# A nanobody against a jacalin-type lectin domain from Canna indica

The starting design was a 126-residue nanobody, modelled against a jacalin-type lectin domain-containing protein from Canna indica. Its CDR3 loop lay across the target's N-terminal segment and neighbouring strands.

Target sequence: MASEGVMPQGPWGGNRGDVWDMGTANHISNIRIYHIDVVNGISITYDNGQTFNQGQTSDLQFKELKLSDGEYVNKISGRFQYKFNENVILTQLSLATNKGQNIATPDQAGNTFSLTSEAGHKVVGFFGVTNKPSIALAAIGVNVMAT

Starting nanobody: QVQLVESGGGLVQAGDSLRLSCAASGRTSSIKSMAWFRQAPGKEREFVAAIIWSDGSTYYADSVRGRFTISKDNAKNTVNLRMNSLKSEDTAIYYCAAGTTDFSLLLKRARFYHYWGQGTQVTVSS

In silico complex, binder last:
Amino acid sequence: MASEGVMPQGPWGGNRGDVWDMGTANHISNIRIYHIDVVNGISITYDNGQTFNQGQTSDLQFKELKLSDGEYVNKISGRFQYKFNENVILTQLSLATNKGQNIATPDQAGNTFSLTSEAGHKVVGFFGVTNKPSIALAAIGVNVMAT
Amino acid sequence: QVQLVESGGGLVQAGDSLRLSCAASGRTSSIKSMAWFRQAPGKEREFVAAIIWSDGSTYYADSVRGRFTISKDNAKNTVNLRMNSLKSEDTAIYYCAAGTTDFSLLLKRARFYHYWGQGTQVTVSS
């Protein structure tokens, strides 16, 4: 639309914590989802090598999505549930690409959400809420744009 | 497709009250929040007040808390802003906005409002 067609979608999850927003990127080259039994963090790498990190992104297991030229995320889904003294936390985050890659982690119960971006639209950035005091992602949303 | 139309702006004196209205029409079932923003000459647009449609929860900028009241009328798809004790720094174009999120942490951010009115001028003189 007026901002070159960038439109926020979501967020999904809990409404308590610190809000963050990576903005937009021309191309995201790598995404890691960090987890134990919840989604603890996310790391997003731009083409220029810069990395945007939220939540806990060290000393934890992760699933990784490496994106090639022309590859972008076009589906986001996941789950959220009350954890940590009744705060709502992401219990699963799933991402899929236009080239058939997907990752999803962890595999925990929760209320579901799903978004498939329209044909010719791509995820160009993430925003969300990081829970405190227990570091985890409370909510996630995406900035989408026409390709 | 949602259209928003503001009304009720005008010229008033400091200390006066004024009531703005915003009527929403079109495909309004997707609206989860409505808000007022304002923009003074030479300044960035700023948040004034918001209301979550489902539960009526209200949120205010610090500069207007206690003086302004946002309210809604579900039957008319209308949101109102009653502005009491107006000051010269309240002079601005007031914009009605509607969005599809009900996350309270995001309601003060203009980017989460997908539909905007044309604005109505409020001028407060001494």
């Amino acid at each position: 639309m007026a901002s070159e067609g960038v439109m926020p979608q979501g967020p999904w999850g809990g409404n308590r914590g610190d809000v963050w927003d990576m903005g937009t990127a021309n191309h995201i080259s790598n995404i890691r989802i960090y987890h134990i039994d919840v989604v603890n963090g996310i790391s997003i790498t731009y083409d220029n090598g810069q990395t945007f990190n939220q939540g806990q992104t060290s000393d934890l297991q992760f699933k990784e999505l490496k994106l090639s030229d022309g590859e972008y995320v076009n589906k986001i889904s996941g789950r959220f549930q009350y954890k940590f003294n009744e705060n709502v936390i992401l219990t699963q985050l799933s991402l899929a690409t236009n080239k058939g890659q997907n990752i999803a982690t962890p595999d925990q119960a929760g209320n579901t959400f799903s978004l498939t971006s329209e044909a010719g639209h791509k995820v160009v950035g993430f925003f969300g809420v990081t829970n405190k005091p227990s570091i985890a992602l409370a909510a996630i949303g995406v900035n989408v744009m026409a390709t | 497709q949602v259209q928003l139309v503001e009304s009720g702006g005008g010229l008033v004196q400091a200390g006066d009250s004024l009531r703005l209205s915003c009527a929403a029409s079109g495909r309004t079932s997707s609206i989860k929040s409505m808000a007022w923003f304002r923009q003074a000459p030479g300044k960035e647009r700023e948040f004034v007040a918001a209301i979550i449609w489902s539960d009526g929860s209200t949120y205010y900028a610090d500069s207007v808390r206690g003086r302004f009241t946002i309210s809604k009328d579900n039957a008319k798809n209308t949101v109102n802003l009653r502005m009491n004790s107006l000051k010269s720094e309240d002079t601005a174009i007031y914009y009605c906005a509607a969005g599809t999120t009900d996350f309270s942490l995001l309601l003060k951010r203009a980017r989460f409002y997908h539909y905007w009115g044309q604005g109505t001028q409020v001028t407060v003189s001494s």

Numbering is sequential along each chain. Nanobody F103, S104, L105 and L106 covered the target's loop around P11 and N15 and the adjacent V19. Further along, nanobody R109 met target V19, R111 paired with target D21, and F112 and H114 rested near target M7, P8 and F127.

Each effect came from comparing predicted interfaces, so structures and outcomes alike were computed rather than measured. Every edit was made in the nanobody, on the best design so far, here called the working design.

## 1. F103Q

F103 lay along the target loop from P11 to N15 and reached A139. Following F103Q, the target was predicted to be bound far worse than by the starting design. The mutant had no reliable pose and was dropped. A polar amide was probably a poor cover for this proline- and glycine-rich surface.

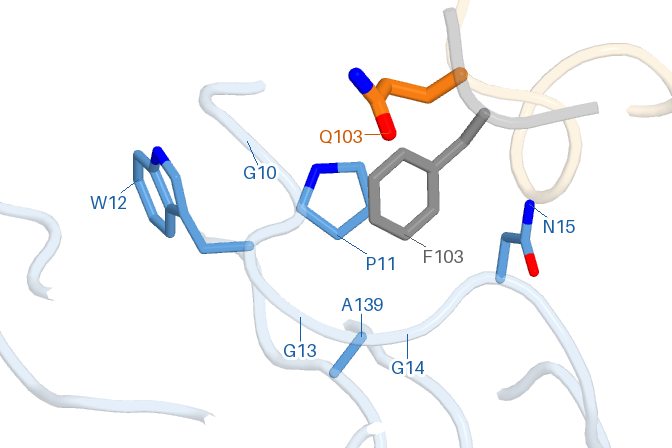
F103Q beside target P11, W12 and N15, with the old side chain gray, the new one orange and target residues blue. In every panel, a dashed line is a polar contact in that particular model; the text follows the consensus of the predictions, so the two can differ.

## 2. R27Q

R27, in CDR1, made no lasting contact with the target. With R27Q, predicted binding was comparable, and the starting design was retained. Q27 also stayed clear, which likely explained the indifference. Elsewhere, nanobody R111 gained contact with target P8, while R109 left target V19.

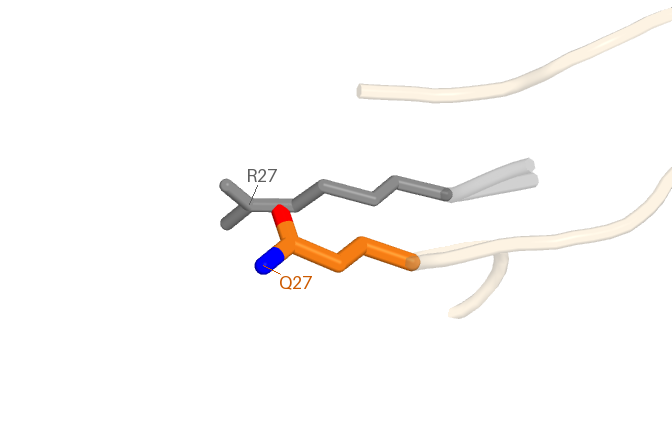
R27Q, with no target residue near enough to be drawn.

## 3. L106F and R111K

L106 touched target P11 and V19, while R111 formed a salt bridge with target D21 and a hydrogen bond to N143. The modelled grip of the double mutant tightened, and it became the working design.

F106 kept the leucine's contacts and reached target F127 and V129 as well. K111 preserved both polar interactions, and nanobody F103 lost target A139. Fuller coverage of a hydrophobic patch by the ring was a plausible cause, although the two edits were not separated here.

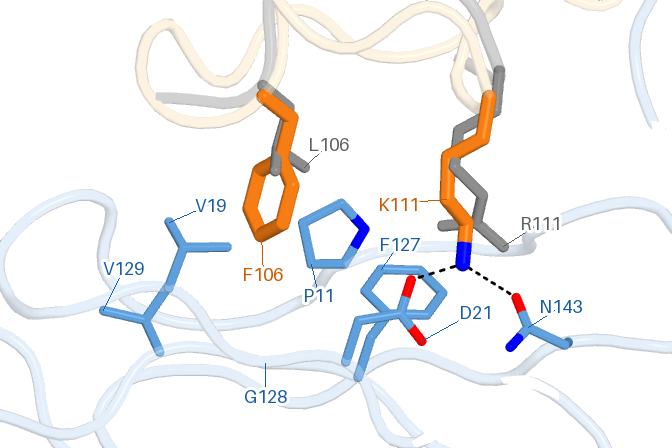
L106F and R111K among target P11, V19, D21, F127, V129 and N143.

## 4. F112H and Y113K

F112 rested on target P8 and F127, whereas Y113 only grazed target A2. Following F112H and Y113K, predicted binding was far worse than for the working design. No dependable pose emerged, and the pair was discarded. Histidine, smaller and more polar, may have suited those nonpolar rings badly, but the new lysine could also have contributed.

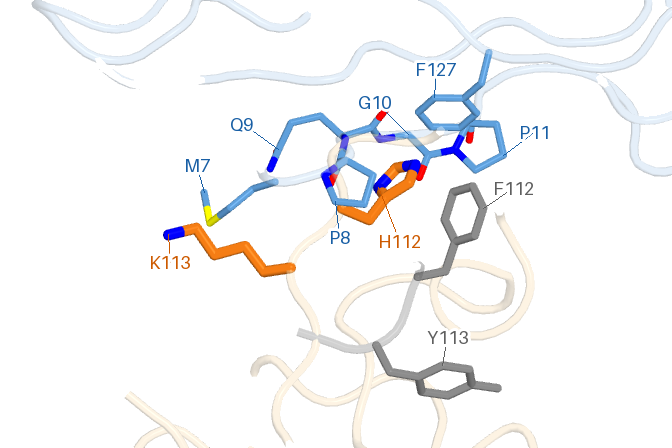
F112H and Y113K near target M7, P8, P11 and F127.

## 5. L105H and F112H

L105 touched target N15, R16, V19 and V129, and its backbone hydrogen-bonded to N15. F112 lay on target P8 and F127. With both changed to histidine, binding was expected to be much poorer, and the edits were not kept. The mutant could not be placed with confidence. Two hydrophobic contacts had turned polar at once, and either change might have been responsible.

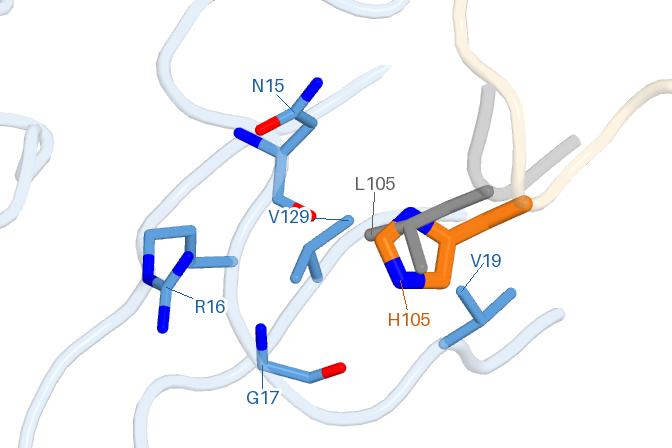
L105H beside target N15, R16, V19 and V129.

## 6. F103R and S104T

F103 covered target P11, W12, G13 and N15, and S104 hydrogen-bonded to target N15. The predicted grip of the F103R, S104T mutant loosened greatly, so it was set aside. Its pose was uncertain. Arginine, like glutamine earlier, probably brought too much polarity to position 103, though threonine's extra methyl group was not tested alone.

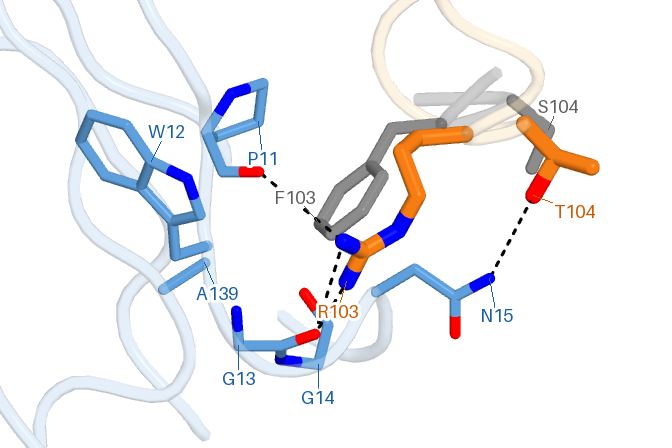
F103R and S104T along the target loop from P11 to N15.

## 7. L105I and K111S

L105 sat between the target's N15 loop and its V19 and V129, while K111 engaged target D21 and N143. Following L105I and K111S, the target was predicted to be bound far less well. The mutant found no convincing pose and was abandoned. Serine could not form the salt bridge, and isoleucine's branching next to the backbone may have disturbed the fit.

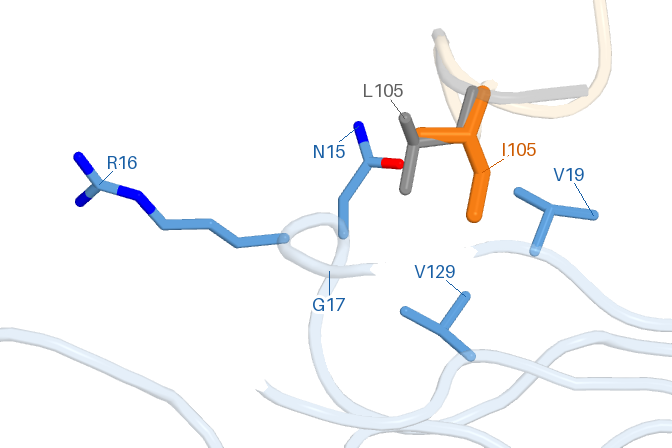
L105I beside target N15, R16, V19 and V129.

## 8. F103V and F112W

F103 spanned target P11, W12, G13 and N15, and F112 met target P8 and F127. With F103V and F112W, predicted binding was better, and this mutant became the working design.

V103 touched only target P11 and N15, while W112 lay against target D21 and F127. Nanobody T100 and T101 gained hydrogen bonds to the backbone of target G10 and P11, respectively, and T101 also rested on G10. Two hydrogen bonds were lost, from the L105 backbone to target N15 and from K111 to target N143.

A smaller but still nonpolar residue at 103 may have let CDR3 settle closer, while tryptophan offered a broader ring. Neither edit could be credited alone.

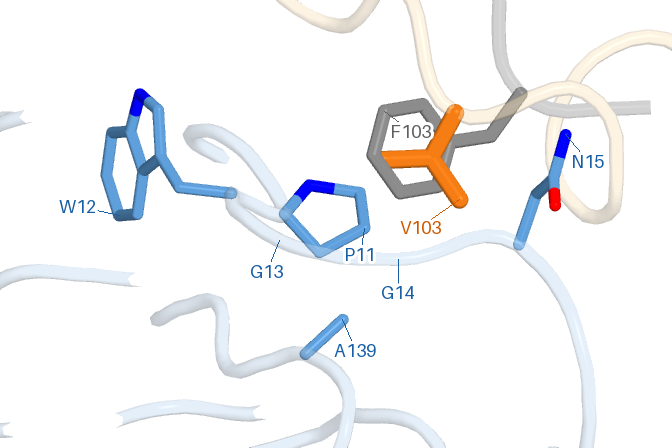
F103V against target P11, W12, G13, G14 and N15.

## 9. T100D and F106E

T100 hydrogen-bonded to the backbone of target G10, and F106 covered target P11, V19, F127, G128 and V129. The computed grip of the T100D, F106E mutant loosened sharply, and it was rejected. No credible pose remained. Burying glutamate on a hydrophobic patch would be costly, and aspartate, when charged, could not donate a hydrogen bond as threonine could.

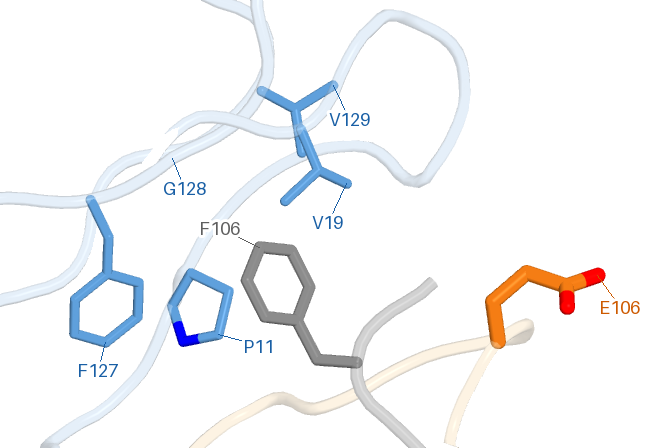
F106E facing target P11, V19, F127, G128 and V129.

## 10. H114P

H114 rested on target M7. Following H114P, the target was predicted to be bound far better, and the edit joined the working design.

P114 touched both target M7 and P8, and the neighbouring nanobody Y115 came to lie on M7. Proline's compact nonpolar ring probably suited the methionine and proline opposite. By restricting the backbone, it may also have held the end of CDR3 in a favourable shape.

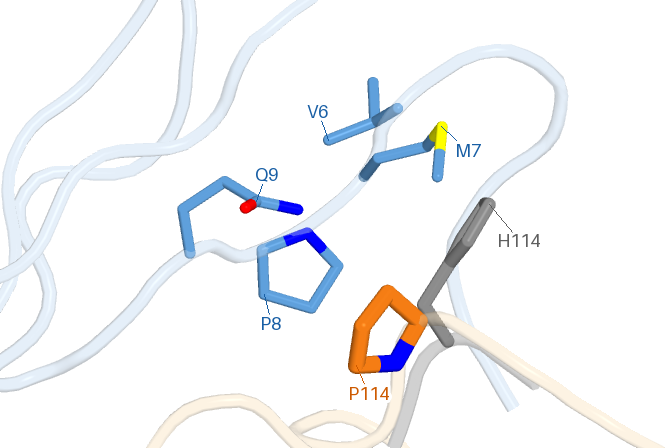
H114P next to target V6, M7, P8 and Q9.

## 11. K111N and Y113F

K111 formed the salt bridge with target D21, and Y113 merely brushed target P8. With K111N and Y113F, binding was expected to be far poorer, so the working design stood. Both new residues only skimmed target A2 and P8, and the salt bridge was gone. Its loss was the likelier cause, given how little position 113 touched, although the missing tyrosine hydroxyl might also have mattered.

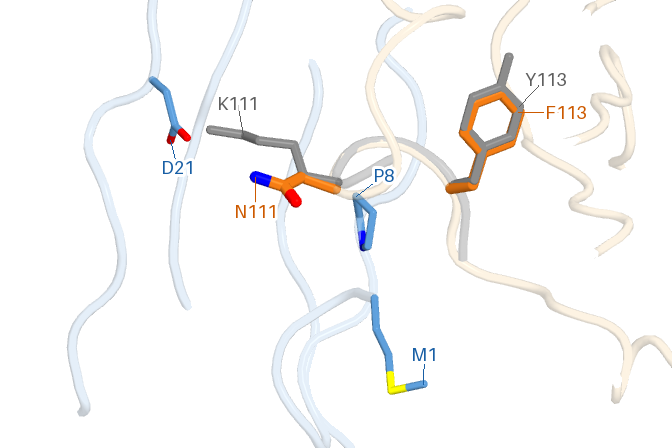
K111N and Y113F near target M1, P8 and D21.

## 12. T100L and Y115L

T100 bonded to the backbone of target G10, and Y115 lay on target M7. The modelled grip of the double leucine mutant loosened markedly, and it was not pursued. L100 made only glancing contact with target P8, Q9 and G10, as did L115 with target M7. Leucine apparently replaced neither a hydrogen-bonding hydroxyl nor a broad aromatic face, though the two losses could not be weighed separately.

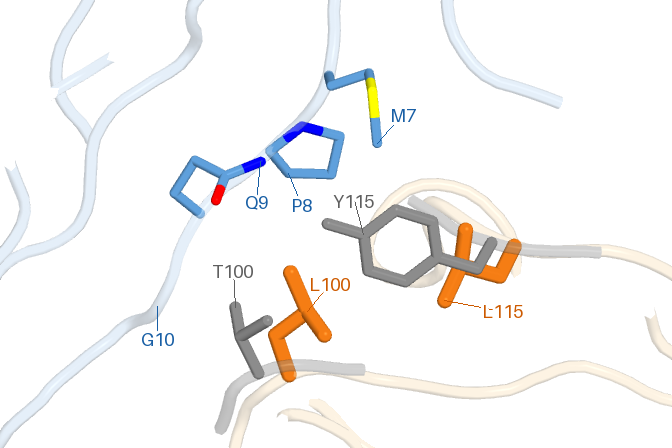
T100L and Y115L along target M7, P8, Q9 and G10.

## 13. F106Y

F106 occupied the patch formed by target P11, V19, F127, G128 and V129. Following F106Y, predicted binding was worse, and phenylalanine was retained. Y106 kept all of those contacts and added hydrogen bonds to the backbone of target W20 and G128, so the contacts alone did not explain the decline. Removing water from the hydroxyl, or making room for it, may have cost more than the bonds returned.

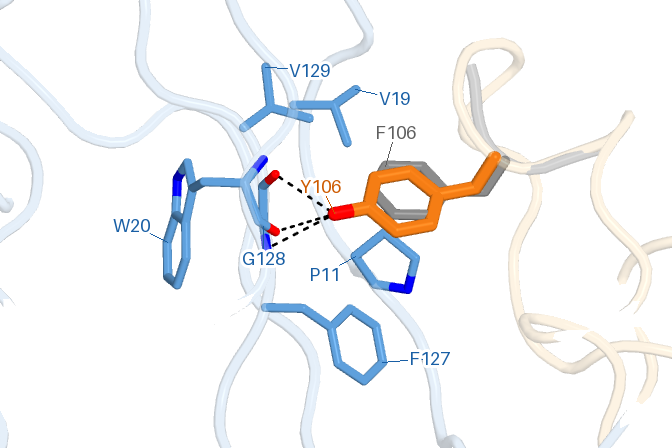
F106Y among target P11, V19, W20, F127, G128 and V129.

## 14. R27P and F106I

R27 now faintly touched target E118, while F106 stretched from target P11 and V19 to the F127–V129 strand. With R27P and F106I, binding was expected to be poorer, and neither edit was carried forward.

P27 had no lasting contact, and I106 reached only target P11 and V19. Nanobody T100 gained a backbone hydrogen bond to target W12, V103 met target G14, and L105 met target R16. These gains seemingly did not repay the lost strand contacts, although proline could also have altered CDR1.

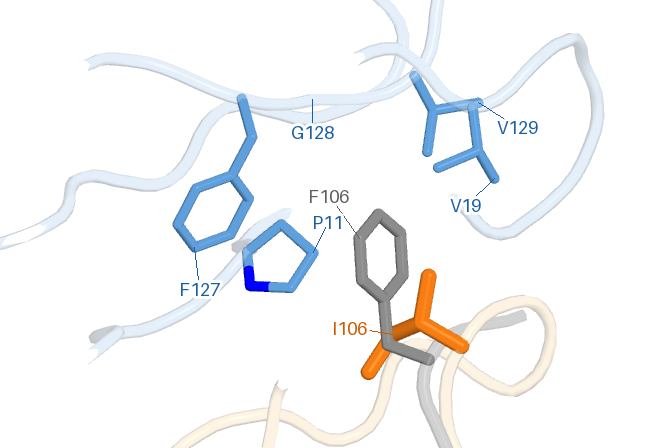
F106I facing target P11, V19, F127, G128 and V129.

## 15. T101K and A110W

T101 lay on target G10 and P11 and hydrogen-bonded to the P11 backbone. A110 shared a backbone hydrogen bond with target M1. The predicted grip of the T101K, A110W mutant loosened severely, and it was discarded. It had no trustworthy pose. Both edits put large side chains where the chains approached closely, so crowding was a plausible cause.

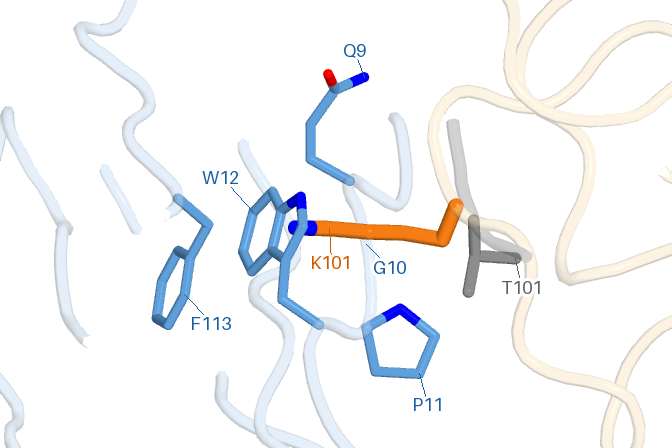
T101K beside target Q9, G10, P11 and W12.

## 16. T100Q and F106L

T100 supplied the bond to the target G10 backbone, and F106 covered the hydrophobic patch around target V19 and F127. Following T100Q and F106L, the target was predicted to be bound far worse, and the working design was unchanged. The pose could not be settled. Glutamine may have been too long to reproduce threonine's bond, and leucine too small for the patch.

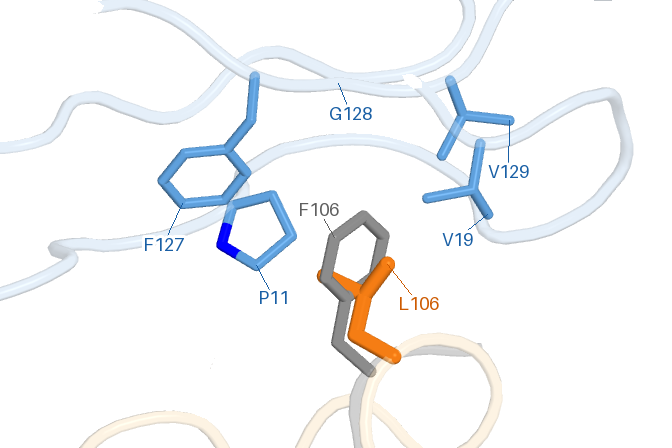
F106L near target P11, V19, F127 and V129.

## 17. F106L

This edit alone restored the original leucine in place of F106, which touched target P11, V19, F127, G128 and V129. With F106L, predicted binding was far poorer, and the mutant was dropped.

L106 kept only target P11 and V19. This isolated the value of phenylalanine in the working design, probably its reach to the F127–V129 strand, and showed that F106L could have sufficed for the previous mutant's decline. The contacts did not clearly explain why the isoleucine mutant had suffered less.

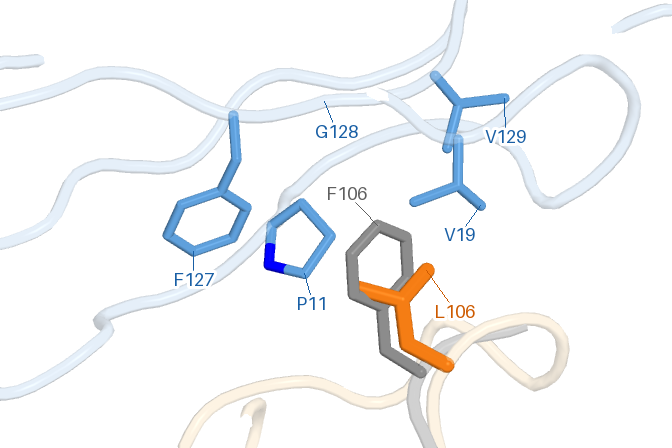
F106L opposite target P11, V19, F127, G128 and V129.

## What this target wants from a binder

The best design overall was mutant 10, which carried F103V, L106F, R111K, F112W and H114P. It had a confidently modelled interface and was predicted to bind far better than the starting design.

Final nanobody: QVQLVESGGGLVQAGDSLRLSCAASGRTSSIKSMAWFRQAPGKEREFVAAIIWSDGSTYYADSVRGRFTISKDNAKNTVNLRMNSLKSEDTAIYYCAAGTTDVSLFLKRAKWYPYWGQGTQVTVSS

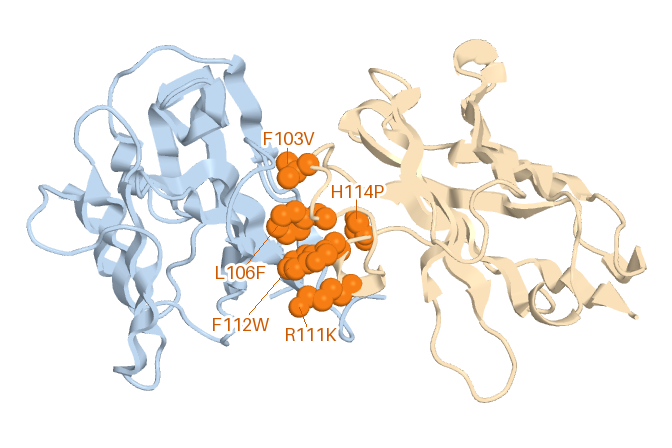
The whole final complex, with the target pale blue, the nanobody pale orange and side chains that differ from the start as orange spheres.

The predictions favoured a CDR3 that covered the target's nonpolar surface and followed its N-terminal backbone closely. The firmest evidence concerned two nanobody positions tested by single edits. Phenylalanine at 106 bridged target P11, V19 and the F127–V129 strand, and proline at 114 met target M7 and P8. Position 103 favoured a nonpolar side chain, with valine large enough in the company of W112.

Other preferences rested on paired edits. These were leucine at 105 against target V19 and V129, a positive charge at 111 for target D21, and a large aromatic at 112 against target F127. They also included threonines at 100 and 101 for the target's G10–P11 backbone, and tyrosine at 115 on target M7. Nanobody S104 bonded to target N15, while A110 and framework W116 met target M1.

The predictions disfavoured polar or charged replacements at 103, 105, 106 and 112, aliphatic residues at 106, loss of the charge at 111, and bulk at 100, 101 or 110. Even added hydrogen bonds, as tyrosine made at 106, did not ensure better predicted binding.